Changing a minibinder against a Sebaldella monooxygenase

The target is an antibiotic biosynthesis monooxygenase from Sebaldella, possibly a single domain of it.

Target sequence: MVVVTAKMFFNQGKLKEAENILKELIEKTNQEDGCIEYKSYLSNSSSDEIVIIEKWESQAHLDAHMKTKHFTELLPKIGEMCSKKTEISVYSPLI

Starting binder, the first reference: SLLSFKEQRRFSNRIAKLIAKLVDKEDKATSKRNKKMYAEQAQIAVDAYAFVMADGDDKGILEYFKRRIGEME

Structure prediction before any mutation:
Amino acid sequence: MVVVTAKMFFNQGKLKEAENILKELIEKTNQEDGCIEYKSYLSNSSSDEIVIIEKWESQAHLDAHMKTKHFTELLPKIGEMCSKKTEISVYSPLI
Amino acid sequence: SLLSFKEQRRFSNRIAKLIAKLVDKEDKATSKRNKKMYAEQAQIAVDAYAFVMADGDDKGILEYFKRRIGEME
């Protein structure tokens, strides 16, 4: 199992505009083989910050995710709405 | 950090386009050899995307990806 956190920082007011794009990304990603979990969460300390928490059965499934049309088409659109670099961290289960 | 925000976005966008093109070529290829070649190139592009998004720097890895993938659009 591979666990990923992706923190995204939106330009002021842009998160609302990104919601439909995020909804499509999440819906299509949850249909992928090997997607255990793909959910977005709003920061309690900033209305412009979210985290996507991802769980994949394997690295190969995560790699396949990055080859999908919804990934390659939607991530650039989301990136245009961001104010700084997305923060990505990768984890293995501890317990 | 080796990449500015604008550089990371530019490179990741170009790599995402390259991934999409290579996946399409793999899907359309009729020989096993060509399918394998495009699949390998797509995997290299995925590794490059992940490296750019992790904001890592290893000049050897970056030169390797440039040589293997060629210049992106």

The structures are predicted, and every effect on binding comes from calculation rather than experiment.

Mutant 1. S1G removes the side chain of the binder's first residue, which hydrogen-bonds to the target's K85. Is this mutant predicted to outperform the reference? Result: No, they perform alike. Glycine only grazes K85, so the hydrogen bond seems dispensable. The reference keeps S1.

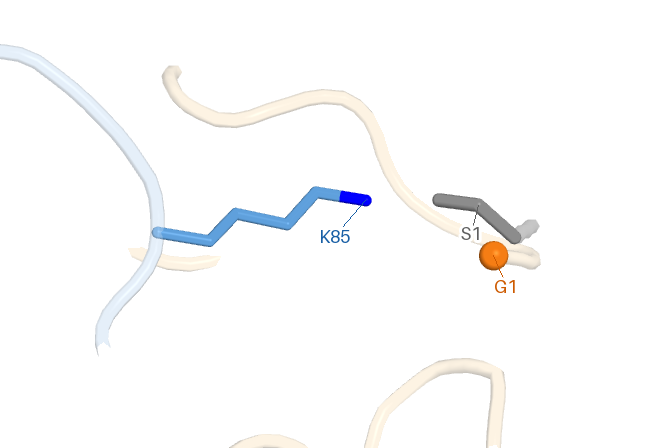
S1G beside K85, with the old side chain in gray, the new one in orange and the target in blue. In every panel, a dashed line is a polar contact in that particular model; the text counts only contacts that most of the models share.

Mutant 2. L3M changes a binder loop residue that makes a backbone hydrogen bond with the target's K85. Where does it land in the predictions? Result: On par with the reference, so L3 stays. The bond survives, probably because it does not depend on the side chain.

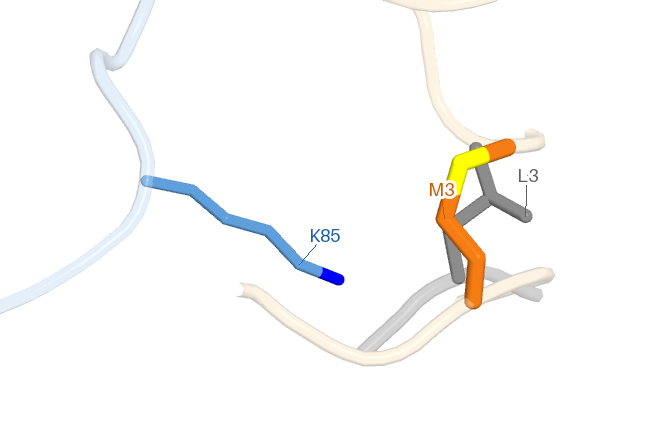
L3M with the target's K85.

Mutant 3. Q8E adds a negative charge in the binder's first helix, where glutamine rests against the target's K85. If built, would it be expected to beat the reference? Result: Probably not; it would fall short. Glutamate still touches K85 but forms no salt bridge. It may pay the cost of shedding water without gaining a charge pair in return.

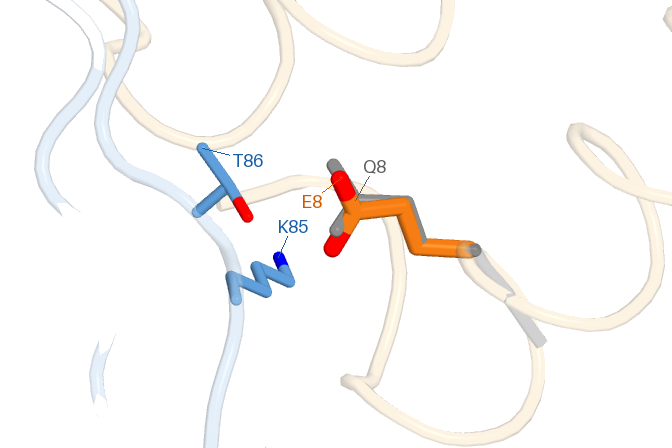
Q8E with the target's K85 and T86.

Mutant 4. F5M replaces a first-helix phenylalanine that lies along the target's loop at C82, S83, K84 and K85. Would it make the predicted binding poorer? Result: Yes, much poorer. Methionine reaches the same residues, so contacts alone do not explain the drop. A flexible chain probably fits this surface less well than a broad, rigid ring.

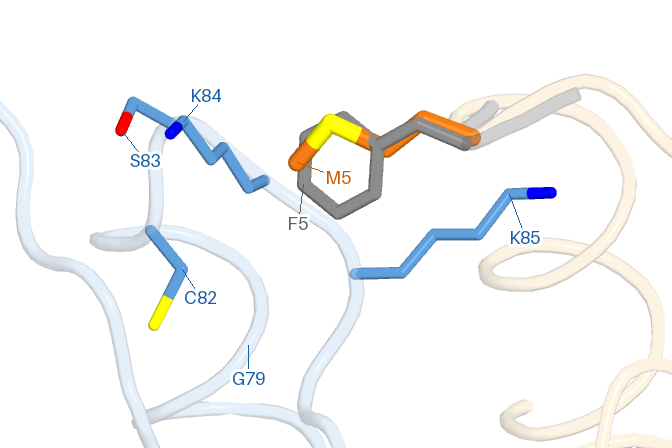
F5M with the target's G79 and C82 through K85.

Mutant 5. F5E puts an acid in place of the ring that covers the target's C82 through K85. Does it outperform the reference in the model? Result: No, it underperforms badly. Glutamate touches only K84, and the binder's S1 and L3 lose their hydrogen bonds to K85. Other contacts shift too, with the binder's V52 gaining a backbone bond to K85. The nearby lysines apparently cannot make charge a substitute for the ring.

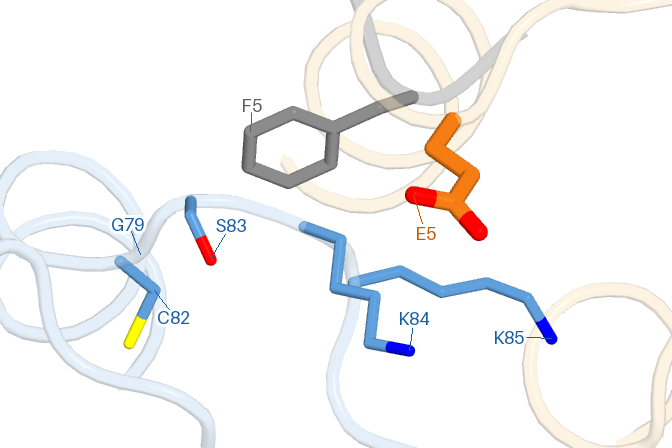
F5E with the target's G79 and C82 through K85.

Mutant 6. F5Q offers the same target loop a neutral amide instead of the ring. Where is it predicted to land relative to the reference? Result: Far below it. Glutamine also keeps only K84, and the bonds from the binder's S1 and L3 to K85 again disappear. This suggests that glutamate's trouble was more the missing ring than the added charge.

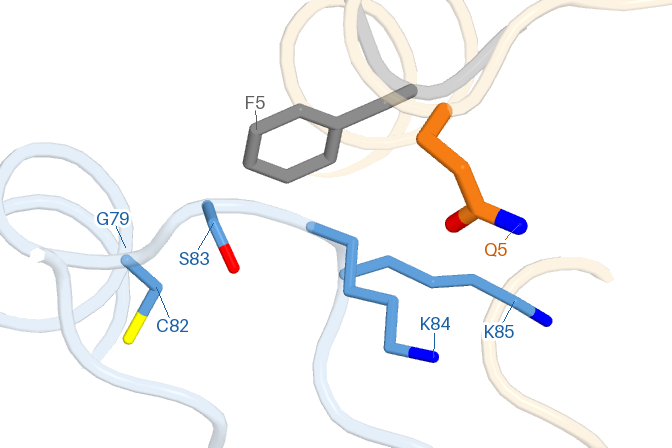
F5Q with the target's G79 and C82 through K85.

Mutant 7. A20V enlarges a first-helix alanine that just brushes the target's T72. If made, would it beat the reference at predicted binding? Result: Probably not; it would be weaker. Valine settles against T72 and the binder's R9 gains contacts with G79 and E80, but the binder's Q43 loses its hydrogen bond to K67. The branched side chain may nudge the binder out of its best fit.

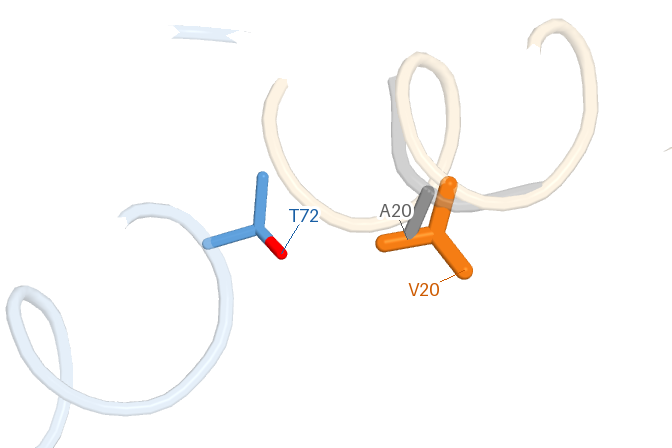
A20V with the target's T72.

Mutant 8. V23I lengthens a first-helix side chain that leans on the target's K67. With this change, would the binder be expected to bind more poorly? Result: No, about as well as before. Isoleucine keeps the same contact, and its extra carbon seems to add nothing. V23 stays.

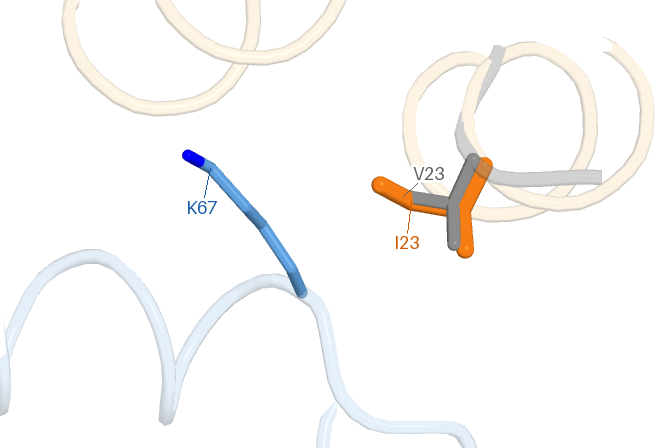
V23I with the target's K67.

Mutant 9. R9Y replaces a first-helix arginine that forms a salt bridge with the target's E80. Is it computed to outperform the reference? Result: No, it underperforms. Tyrosine lies against G79 and E80, and the binder's M53 picks up T86, but the salt bridge is gone. A positive side chain probably suits this acidic spot better than a ring.

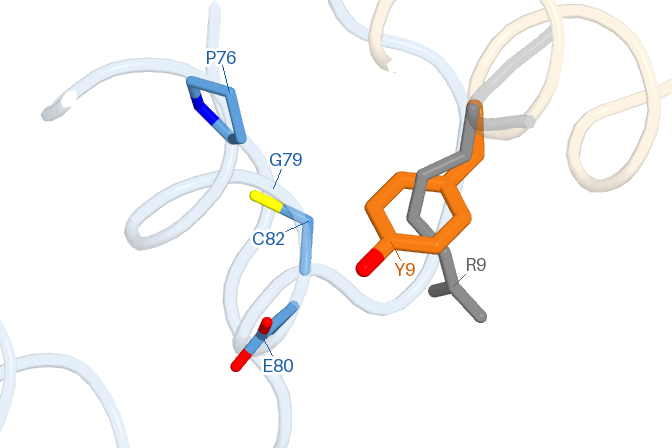
R9Y with the target's P76, G79, E80 and C82.

Mutant 10. F5I swaps the ring on the target's C82 through K85 for a branched hydrophobic side chain. Where does the model place it? Result: Far below the reference. Isoleucine holds S83, K84 and K85 but misses C82, while the binder's R9 gains hydrogen bonds to the backbone of G79 and C82. As with methionine, being hydrophobic seems insufficient without the ring's shape.

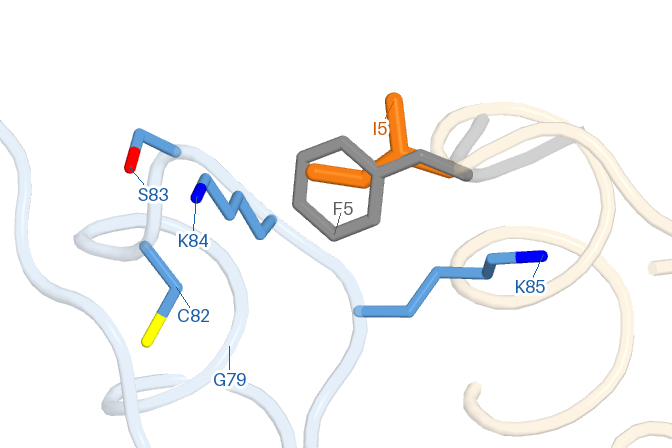
F5I with the target's G79 and C82 through K85.

Mutant 11. F5S leaves a small hydroxyl side chain where phenylalanine spans that target loop. Would it be expected to beat the reference if built? Result: Probably not; it would fall far short. Serine touches only K84, and the binder's S1 and L3 let go of K85. The ring may help hold the binder's N-terminus in place.

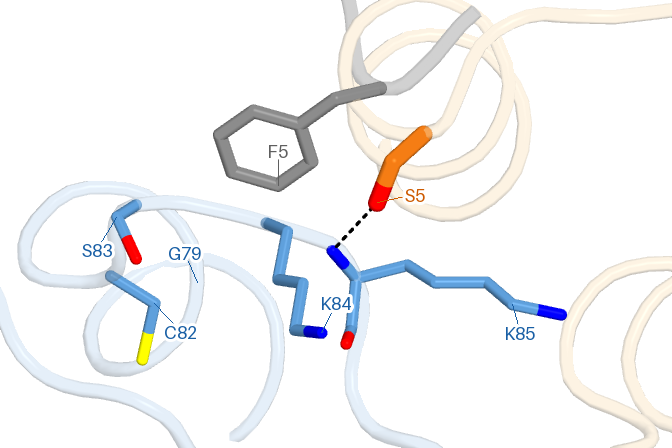
F5S with the target's G79 and C82 through K85.

Mutant 12. V46A trims a valine in the binder's second helix that nestles against the target's D63, M66 and K67. Would predicted binding suffer? Result: Yes, it would be poorer. Alanine hardly reaches M66 and K67, and the binder's Q43 loses its hydrogen bond to D63. Valine's bulk probably fills this patch and steadies the neighboring bond.

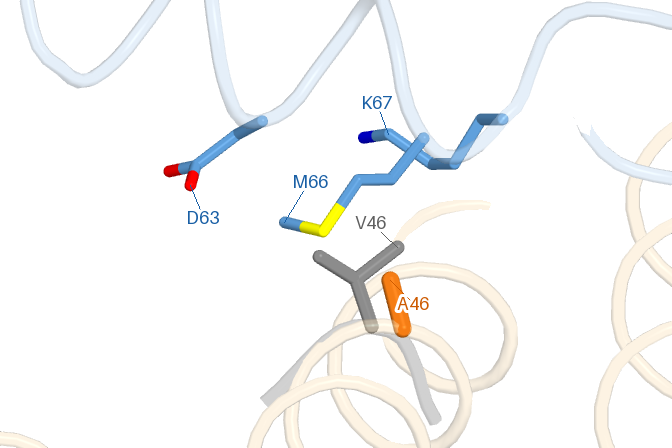
V46A with the target's D63, M66 and K67.

Mutant 13. Q8L makes the binder's glutamine beside the target's K85 hydrophobic. Is it predicted to outperform the reference? Result: No, it underperforms. Leucine finds no lasting contact, and the binder's S1 and L3 lose their bonds to K85. Together with Q8E, this suggests that a neutral, polar side chain fits best here.

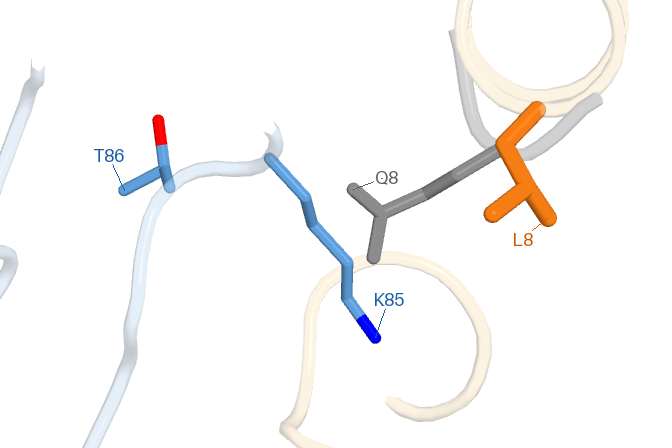
Q8L with the target's K85 and T86.

Mutant 14. D55Y replaces a binder loop aspartate that forms a salt bridge with the target's K85. Where does its computed binding land? Result: Below the reference. Tyrosine makes no consistent contact with the target, so the lost charge pair is the likely cost.

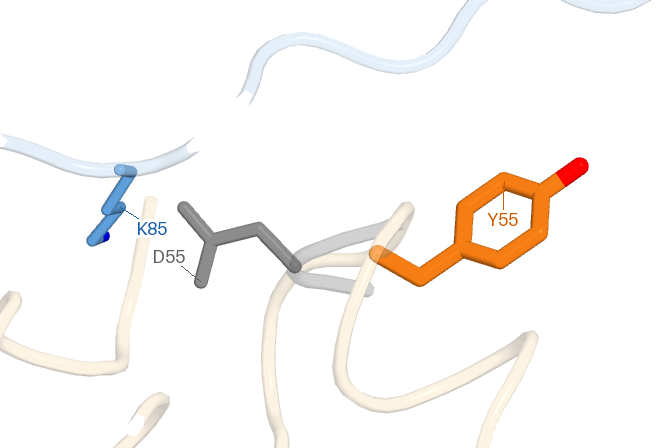
D55Y with the target's K85.

Mutant 15. A16L enlarges a first-helix alanine that touches the target's T72. If built, would it be expected to beat the reference? Result: Most likely, yes. Leucine keeps T72 and extends to F71 and P76, while the binder's Y49 gains contact with M66. The longer side chain probably fills a hydrophobic space that alanine left open. A16L is carried forward as the new reference.

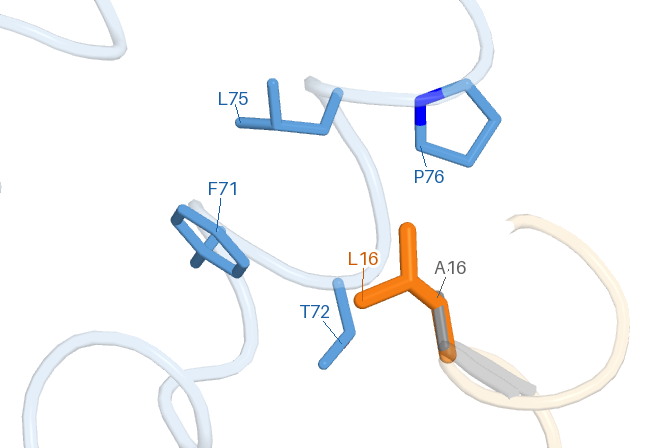
A16L with the target's F71, T72, L75 and P76.

Mutant 16. M37R, added to A16L, puts a positive charge at a second-helix position with no regular target contact. Would it make this a poorer binder in the model? Result: No, a better one. Arginine does not engage the target either, and the binder's Q43 rests less closely against D63 while keeping its hydrogen bond. The contacts do not explain the gain. The reference now carries A16L and M37R.

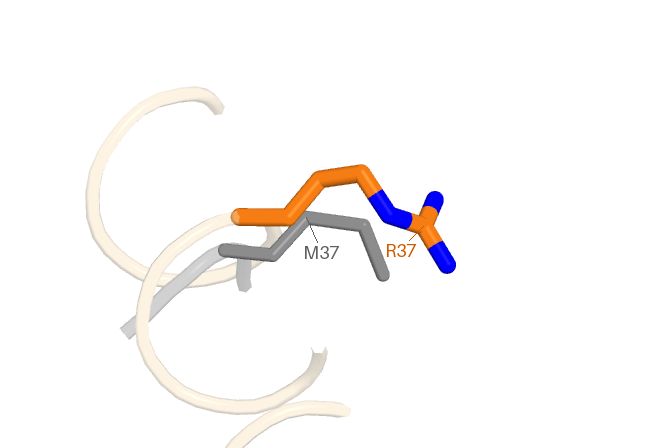
M37R, with no target residue close enough to be drawn.

Mutant 17. F5D, made in this new reference, puts a short acid in place of the ring on the target's C82 through K85. Is it predicted to outperform the reference? Result: No, it underperforms by a wide margin. Aspartate touches only K84, and the binder's L3 loses its backbone bond to K85. Like the other polar replacements, it probably leaves too much of the loop uncovered.

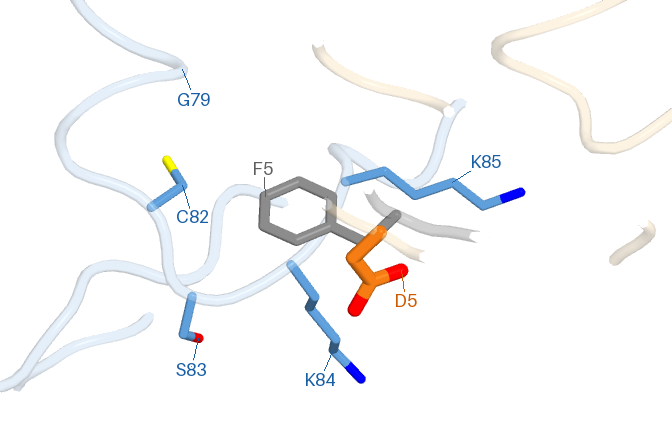
F5D with the target's G79 and C82 through K85.

The best design overall combines A16L and M37R, and its predicted binding is far better than the starting binder's, with a confidently modelled interface.

Final sequence: SLLSFKEQRRFSNRILKLIAKLVDKEDKATSKRNKKRYAEQAQIAVDAYAFVMADGDDKGILEYFKRRIGEME

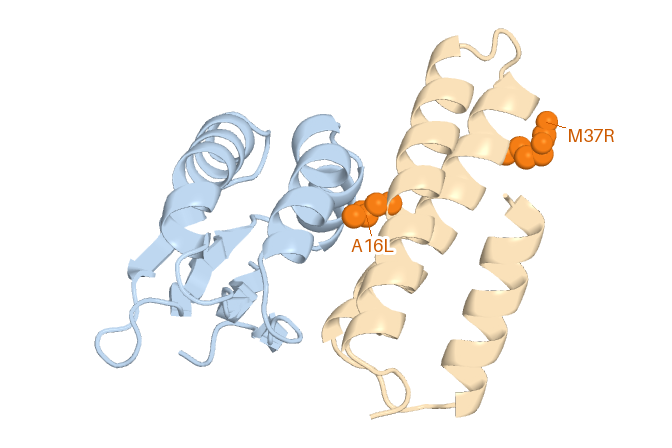
The final complex, with the target in pale blue, the binder in pale orange and the changed side chains as orange spheres.

What does this target want from a binder? Above all, the predictions favor phenylalanine at binder position 5, laid along the target's C82 through K85. Every replacement tried, whether hydrophobic, polar or acidic, does far worse, though no other aromatic was tested. Around the target's K85, they favor a neutral glutamine at binder position 8 and a salt-bridging aspartate at 55. The binder's positions 1 and 3 tolerate the changes tried.

Along the target's helical surface, the predictions favor hydrophobic side chains of the right size: leucine at binder position 16 against F71, T72 and P76, valine at 46 against D63, M66 and K67, and valine or isoleucine at 23. Arginine beats tyrosine at binder position 9, although in the final model it rests against the target's G79 without the E80 salt bridge. Arginine is also favored at 37, for reasons that remain unclear.

The changes to avoid, by these predictions, are removing the ring at binder position 5, shrinking 46, enlarging 20 to valine, putting glutamate or leucine at 8, and trading the charges at 9 or 55 for tyrosine.